# A nanobody against DNA polymerase III subunit psi, side chain by side chain

The starting design was a 123-residue nanobody seated against a mostly helical patch of DNA polymerase III subunit psi from Vibrionaceae. Every structure and every shift in binding described here was computed, and none was checked by experiment.

Target sequence: MLTDIQRLQAMGLSVWQLRHPELYGREQEVIQLPENCQLLLVCDDPLSEQDAWLFGNILKSMKLDADKARQLPHAALAALGDHYLVWCWYIGEPEVMIDGVRTLRSLPLAQMHDNPAAKRDLWRQICQYD

Starting nanobody, numbered sequentially rather than by an antibody scheme: EVQLVESGGGVVQPGGSLRLSCAASGFSIRNYDMYWYRQAAGIERELIASITTDGSTNYVDSVKGRFTISRDNSENTMYLQMNSLRAEDTGLYYCASSLSNPLFGPSDEIDYWGQGTLVTVSS

Folding the sequences together gives this model.
């Protein structure tokens, strides 16, 4: 049985990489998110165990189950098809942003563990949509 | 624009009562712990009452039993009912808010301050 941390580490890169390894060079391939996916983490790197733990706690604070989140790299956003996202969370500086979705921006998760100000800023962004 | 606006201050006789309001705009108080501070002339601003997001309250001894803090998240407003007022309660009363999330650890940082409302208790 996968733990919540293992599920979060598997949520994005393995699924996306296995299904669409060729997508970066092809404009017509469309990425489909699961219909229950409510949060997209836009992050180029796979999550470490510690990063997945932090991400899971943030999802819990947002009242989201881990299975409602997926990860894509920034380069994949242009190929994103129809979706039912509520949140799009960008790590770093996005070149492409998704319209009509609540936007969050933060430092890389690895830089947030010892950074109370960054955690508080992210939570402030979340709470502004209440 | 984020604002906290106090109202309800005024001049009252000892033993009297006042009800202060703190109306928030530009954010929802539901995720914020809320505070009343008081500043008498020549003294630093002091915390006198607090109310957490789940409604738990705390008071300094000098006001306990006389003051009641409350919140109404649907009206986006916090209140301070002040009874049995004394001359020593004279001062500027400020509301304050601090973003609360126990999953990220404790924070004592005040995010927003009001401008204050004056309470004068004169004999």
């Amino acid at each position: 049985m996968l733990t919540d941390i293992q599920r979060l580490q598997a949520m994005g890169l393995s699924v996306w990489q296995l299904r669409h390894p060729e997508l970066y060079g092809r404009e017509q391939e469309v990425i489909q998110l699961p219909e229950n996916c409510q949060l997209l983490l836009v992050c180029d790197d796979p999550l470490s165990e510690q990063d997945a733990w932090l991400f899971g706690n943030i999802l819990k604070s947002m009242k989201l189950d881990a299975d409602k989140a997926r990860q894509l790299p920034h380069a994949a956003l242009a190929a994103l098809g129809d979706h039912y996202l509520v949140w799009c969370w960008y790590i770093g500086e996005p070149e492409v942003m998704i319209d009509g979705v609540r936007t969050l921006r933060s430092l890389p998760l690895a830089q947030m563990h010892d950074n109370p100000a960054a955690k508080r800023d992210l939570w402030r962004q979340i709470c502004q949509y209440d | 624009e984020v604002q906290l606006v106090e109202s309800g201050g005024g001049v009252v006789q000892p033993g009297g009562s006042l009800r202060l309001s703190c109306a928030a705009s530009g954010f929802s108080i539901r995720n914020y712990d809320m505070y009343w501070y008081r500043q008498a002339a020549g003294i630093e601003r002091e915390l006198i009452a607090s109310i957490t997001t789940d409604g738990s309250t705390n008071y300094v001894d000098s006001v306990k039993g006389r003051f009641t803090i409350s919140r109404d998240n649907s009206e986006n407003t916090m209140y301070l009912q002040m009874n049995s007022l004394r001359a020593e309660d004279t001062g500027l009363y400020y509301c304050a808010s601090s973003l609360s999330n126990p999953l990220f650890g404790p924070s004592d940082e005040i995010d927003y301050w009001g401008q204050g409302t004056l309470v004068t208790v004169s004999s």

The nanobody's third binding loop, CDR3, made most of the contacts. Its Leu99 lay against the target's Arg120, Trp123, Arg124 and Cys127, while its Phe104 rested on Ile58, Lys119 and Trp123. The binder's Glu109 formed a salt bridge with Arg120, and its Asp111 paired with both arginines. From the first loop, CDR1, Asn31 touched the target's Cys127 and hydrogen-bonded to Asp130.

Each trial was built on the best design so far, called the parent.

## The flanks, near Asp130 and Ser61 of the target

The first trial introduced Asn31Met/Tyr112Trp, and the binder was now predicted to bind less readily. Methionine could not be expected to replace Asn31's hydrogen bond to the target's Asp130, while Tyr112 had only grazed Arg124. The variant could not be placed on the target with confidence, so blaming the hydrogen bond remained an inference.

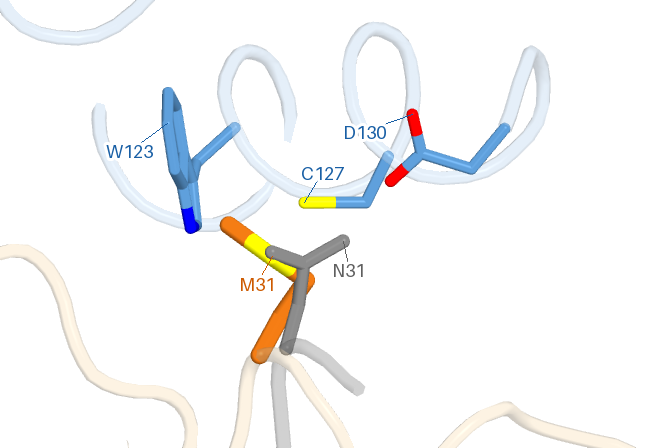
Asn31Met near the target's Trp123, Cys127 and Asp130, with the old side chain in gray, the new one in orange and target residues in blue. These views use one predicted model apiece and draw its polar contacts as dashes; the text counts only contacts that most of the models share.

As a variant of the parent, Ser28Asn/Leu103Gln was a stronger predicted binder. Leu103 had rested on the target's Ser61, and glutamine reached Asn57 as well, although the binder's Phe104 lost its contact with Trp123. An amide plausibly suited those polar neighbours better than leucine did. Binder position 28 made no steady contact before or after, which pointed toward Gln103 without isolating it. This design became the parent.

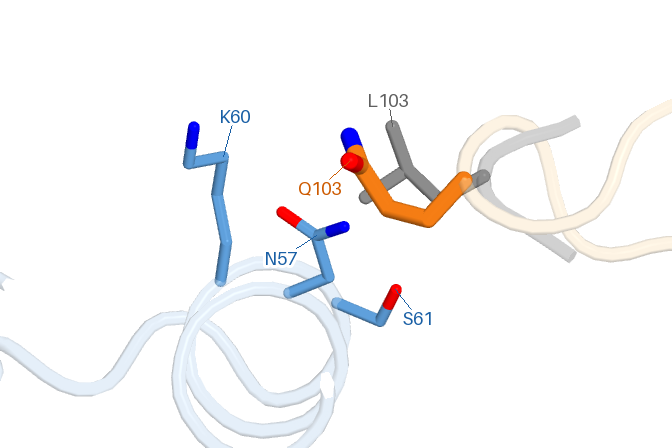
Leu103Gln beside the target's Asn57, Lys60 and Ser61.

## The target helix around Arg120 and Trp123

Variant Asn31Tyr/Leu99Pro behaved as a severely compromised binder in the predictions. The parent's Leu99 nestled against the target's Arg120, Trp123 and Arg124, and its backbone hydrogen-bonded to Arg120. Proline has less reach and restricts the backbone, so it may have disturbed both interactions. No reliable pose showed how tyrosine fared by the target's Cys127 and Asp130.

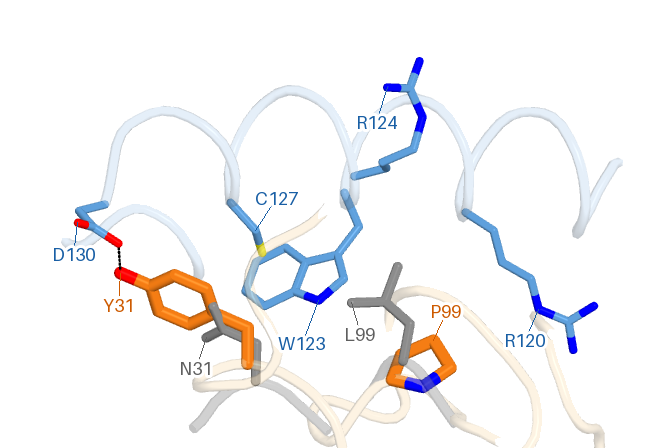
Leu99Pro and Asn31Tyr with the target's Arg120, Trp123, Arg124, Cys127 and Asp130.

Following Tyr32Trp/Leu99Trp, predicted binding was greatly reduced. The binder's Tyr32 had only brushed the target's Arg124, whereas Leu99 sat at the centre of the interface. Tryptophan kept that position hydrophobic, but its rigid double ring may have fitted poorly where a branched chain had been. The variant's placement was too uncertain to tell.

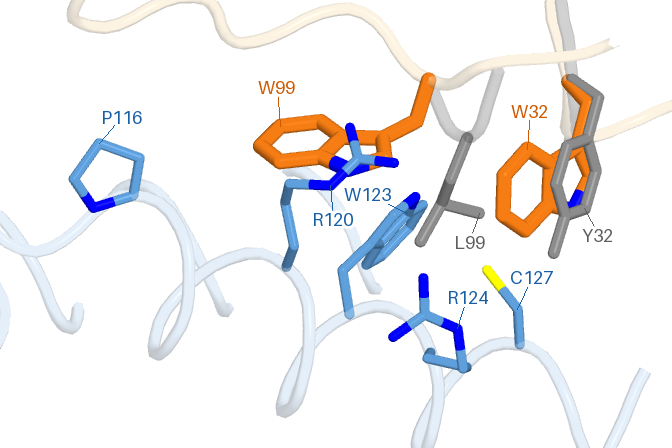
Leu99Trp and Tyr32Trp laid onto the parent's pose, near the target's Arg120, Trp123 and Arg124.

With Tyr32Asp/Ser107Glu, the binder was expected to engage the target far less readily. Acids might have seemed attractive here, since Tyr32 lay near the target's Arg124 and Ser107 hydrogen-bonded to Arg120. Yet no convincing complex emerged, and the old contacts did not explain so large a loss.

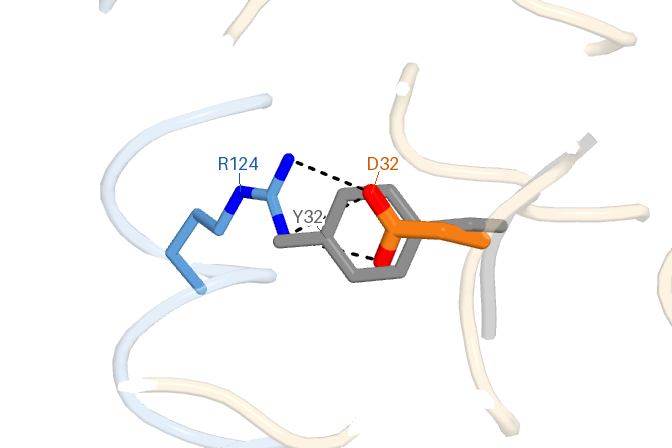
Tyr32Asp beside the target's Arg124.

Compared with the parent, Asn31Arg/Phe104Gln was a much weaker predicted binder. It removed the ring that lay on the target's Ile58 and Lys119 and put a long, positive side chain where asparagine had bonded to Asp130. Arginine could in principle have paired with that acid, but there was no dependable pose to show it, and either change could have been responsible.

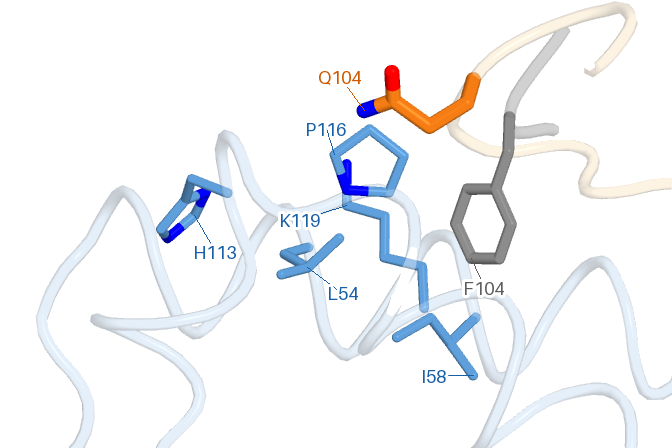
Phe104Gln among the target's Leu54, Ile58, Pro116 and Lys119.

Variant Leu99Pro/Gln103Val was modelled as a compromised binder. Proline again displaced the central leucine, and valine lacked the length and amide of the glutamine that had met the target's Asn57 and Ser61. Both losses were plausible causes, though the variant's position on the target was unresolved.

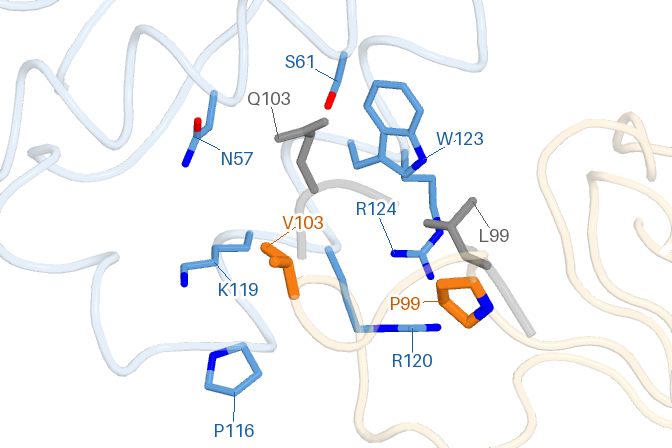
Leu99Pro and Gln103Val laid onto the parent's pose, with the target's Asn57, Ser61, Arg120 and Trp123.

After Ser100Asn/Asp111Asn, computed binding fell sharply. Ser100 had bonded to the target's Trp123 through its backbone, which asparagine could in principle also do. Asp111, however, had formed salt bridges with Arg120 and Arg124, and a neutral amide cannot. The lost charge seemed the likelier cause, with no trustworthy structure to confirm it.

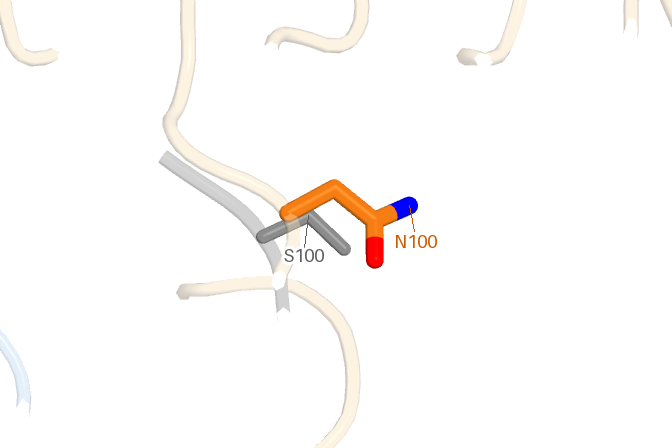
Ser100Asn, with no target residue close enough to be drawn.

Carrying Ser98Gly/Leu99Phe, the binder was predicted to bind much less readily. Ser98 had scarcely touched the target's Arg120, so suspicion fell on the ring that replaced leucine against Arg120, Trp123 and Arg124. Like the tryptophan variant, this one found no clear seat, suggesting that shape mattered there as well as hydrophobicity.

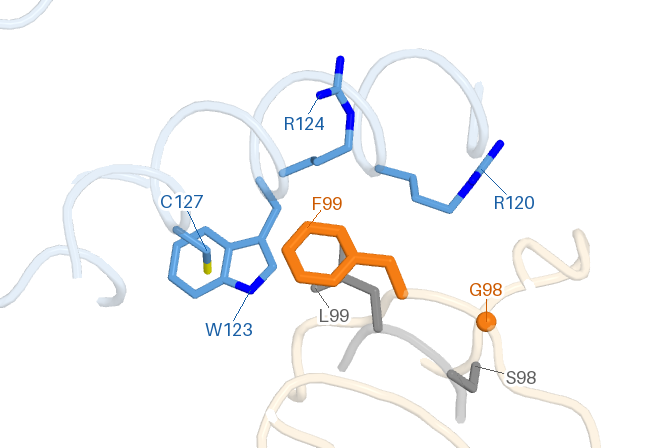
Leu99Phe and Ser98Gly near the target's Arg120, Trp123, Arg124 and Cys127.

## Along the target from Pro116 to Asp130

Set against the parent, Asn31Tyr/Phe104Asp was computed to be a stronger binder. Tyr31 kept the hydrogen bond to the target's Asp130 and lay across Trp123, Cys127 and Asp130, covering more surface than asparagine had. Asp104 gave up phenylalanine's contact with Ile58, but settled against Pro116 and formed a salt bridge with Lys119.

Neighbouring contacts shifted too. The binder's Pro102 met Trp123, and its Gln103 gained contact with Ile58 and a hydrogen bond to the backbone of Asn57. Hydrogen bonds from the binder's Asn101 to Ser61 and its Ser107 to Arg120 disappeared. Broader packing and the new charge pair may both have helped, and both changes entered the parent. Asn31Tyr had earlier fared badly alongside Leu99Pro, a reminder that a pair's outcome need not apply to each member.

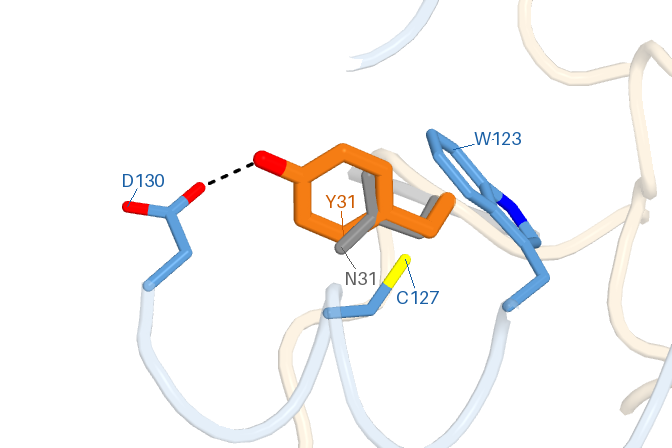
Asn31Tyr beside the target's Trp123, Cys127 and Asp130.

Variant Ser107Tyr/Asp111Glu behaved as a badly impaired binder when modelled. Ser107 by now only skimmed the target's Arg120, while Asp111 still bridged Arg120 and Arg124. Glutamate preserved the charge, but its extra carbon may have misplaced it, or tyrosine may have crowded Arg120. No firm pose was available to separate these explanations.

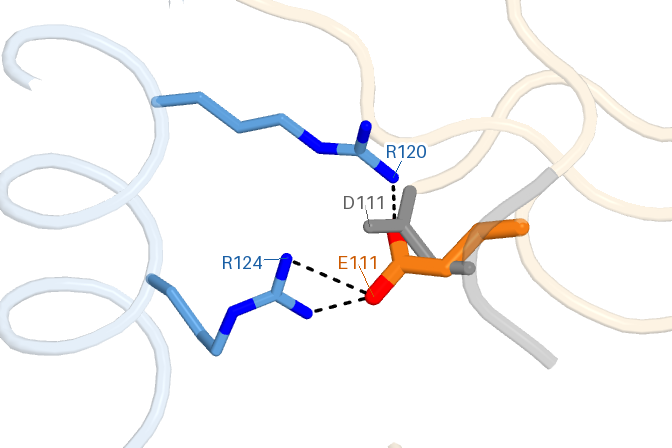
Asp111Glu with the target's Arg120 and Arg124.

Following Ser98Gly/Asn101Val, predicted binding was enhanced. Asn101 had leaned on the target's Trp123 alone, whereas valine also touched Lys119 and Arg120. Lysine and arginine have hydrocarbon stems beneath their charged tips, which probably made a good surface for a small nonpolar side chain. Gly98, like serine, hardly reached Arg120, though it could have helped the loop adjust. The binder's Glu109 gained packing against Arg120, and its Gln103 let go of Asn57. Both changes were carried forward.

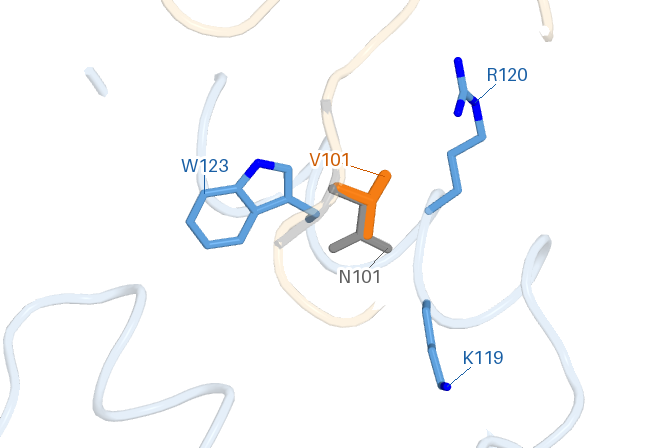
Asn101Val among the target's Lys119, Arg120 and Trp123.

## The CDR3 tip and its neighbours

Given Tyr31Trp/Asp104Pro, the binder was expected to bind far less readily. Trp31 retained the contacts with the target's Cys127 and Asp130, hydrogen bond included, and reached Trp123, which Tyr31 no longer did in this parent. Pro104, however, lost the salt bridge to Lys119 and the contact with Pro116. The binder's Val101 also slipped off Lys119, although its Pro106 picked up Pro116. The contacts therefore pointed to position 104 as the more probable problem.

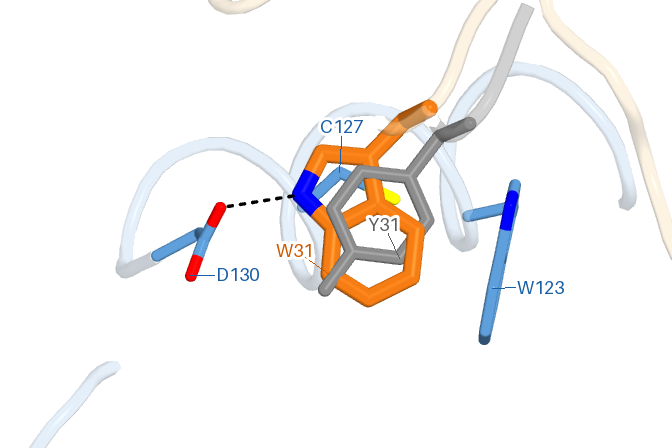
Tyr31Trp beside the target's Trp123, Cys127 and Asp130.

As a variant of the parent, Asp104Tyr/Tyr112Glu was a far weaker predicted binder. Tyr104 stayed against the target's Pro116 and hydrogen-bonded to its backbone, but the salt bridge was gone. Glu112 made no steady contact where tyrosine had grazed Arg124. The binder's Val101 lost Lys119, and its Gln103 lost both Ile58 and a hydrogen bond to Ser61. The new bond apparently could not offset this wider loosening.

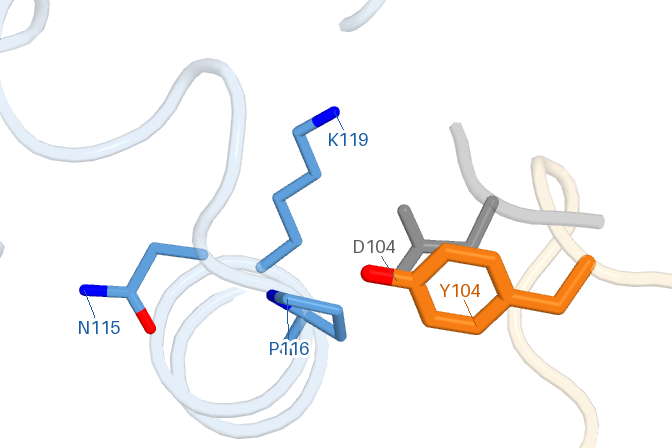
Asp104Tyr near the target's Asn115, Pro116 and Lys119.

Variant Leu99Gly/Pro102Arg was modelled as a heavily compromised binder. Glycine removed the side chain that lay on the target's Arg120, Trp123 and Arg124. Arginine replaced a proline resting on Ser61 and Trp123, bringing positive charge toward an already positive helix. Both could also have made the loop floppier, and no well-defined complex was found.

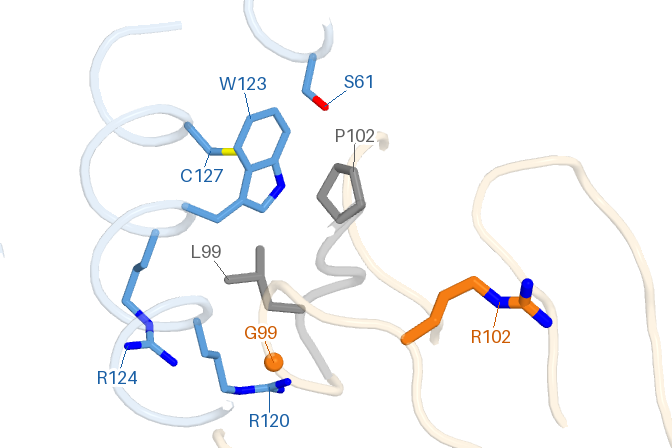
Leu99Gly and Pro102Arg laid onto the parent's pose, with the target's Ser61, Arg120, Trp123 and Arg124.

Following Asp104Gly/Tyr112Thr, computed binding was reduced. Gly104 left the target's Pro116 and only brushed Lys119, while Thr112 lost tyrosine's faint contact with Arg124. The binder's Gln103 regained Asn57, but losing the salt bridge once more coincided with a poorer prediction, and the parent was kept.

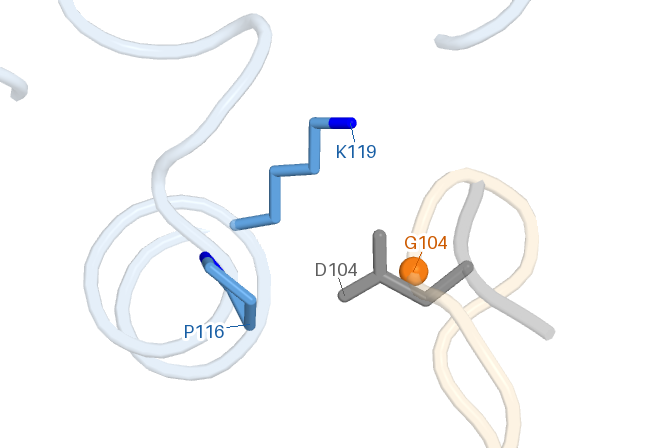
Asp104Gly beside the target's Pro116 and Lys119.

## The whole interface

The best design came from the twelfth trial and carried Ser28Asn/Asn31Tyr/Ser98Gly/Asn101Val/Leu103Gln/Phe104Asp. It was predicted to bind far better than the starting design, with moderate confidence in the modelled interface.

Final sequence: EVQLVESGGGVVQPGGSLRLSCAASGFNIRYYDMYWYRQAAGIERELIASITTDGSTNYVDSVKGRFTISRDNSENTMYLQMNSLRAEDTGLYYCASGLSVPQDGPSDEIDYWGQGTLVTVSS

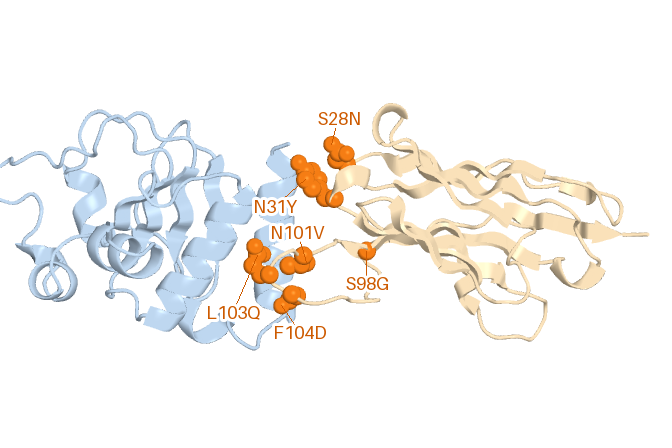
The final complex, with the target in pale blue, the binder in pale orange and side chains that differ from the start as orange spheres.

The predictions favored a binder with modestly sized nonpolar side chains around the target's Trp123, supplied by Leu99, Val101 and Pro102. Beside that core they favored well-placed acids: Asp104 for the target's Lys119, and Asp111 for Arg120 and Arg124. On the flanks they favored side chains able both to pack and to hydrogen-bond, with Tyr31 at the target's Cys127 and Asp130, and Gln103 at Leu54, Ile58 and Ser61. The binder's unchanged Arg30 also ended up paired with Asp130.

Because changes always came in pairs, each preference remained an inference. The designs to avoid, by these predictions, were those that swapped Leu99 for an aromatic residue, proline or glycine, neutralized or lengthened Asp111, gave up Asp104, or added acids at positions 32, 107 or 112, where a nearby target arginine was not enough.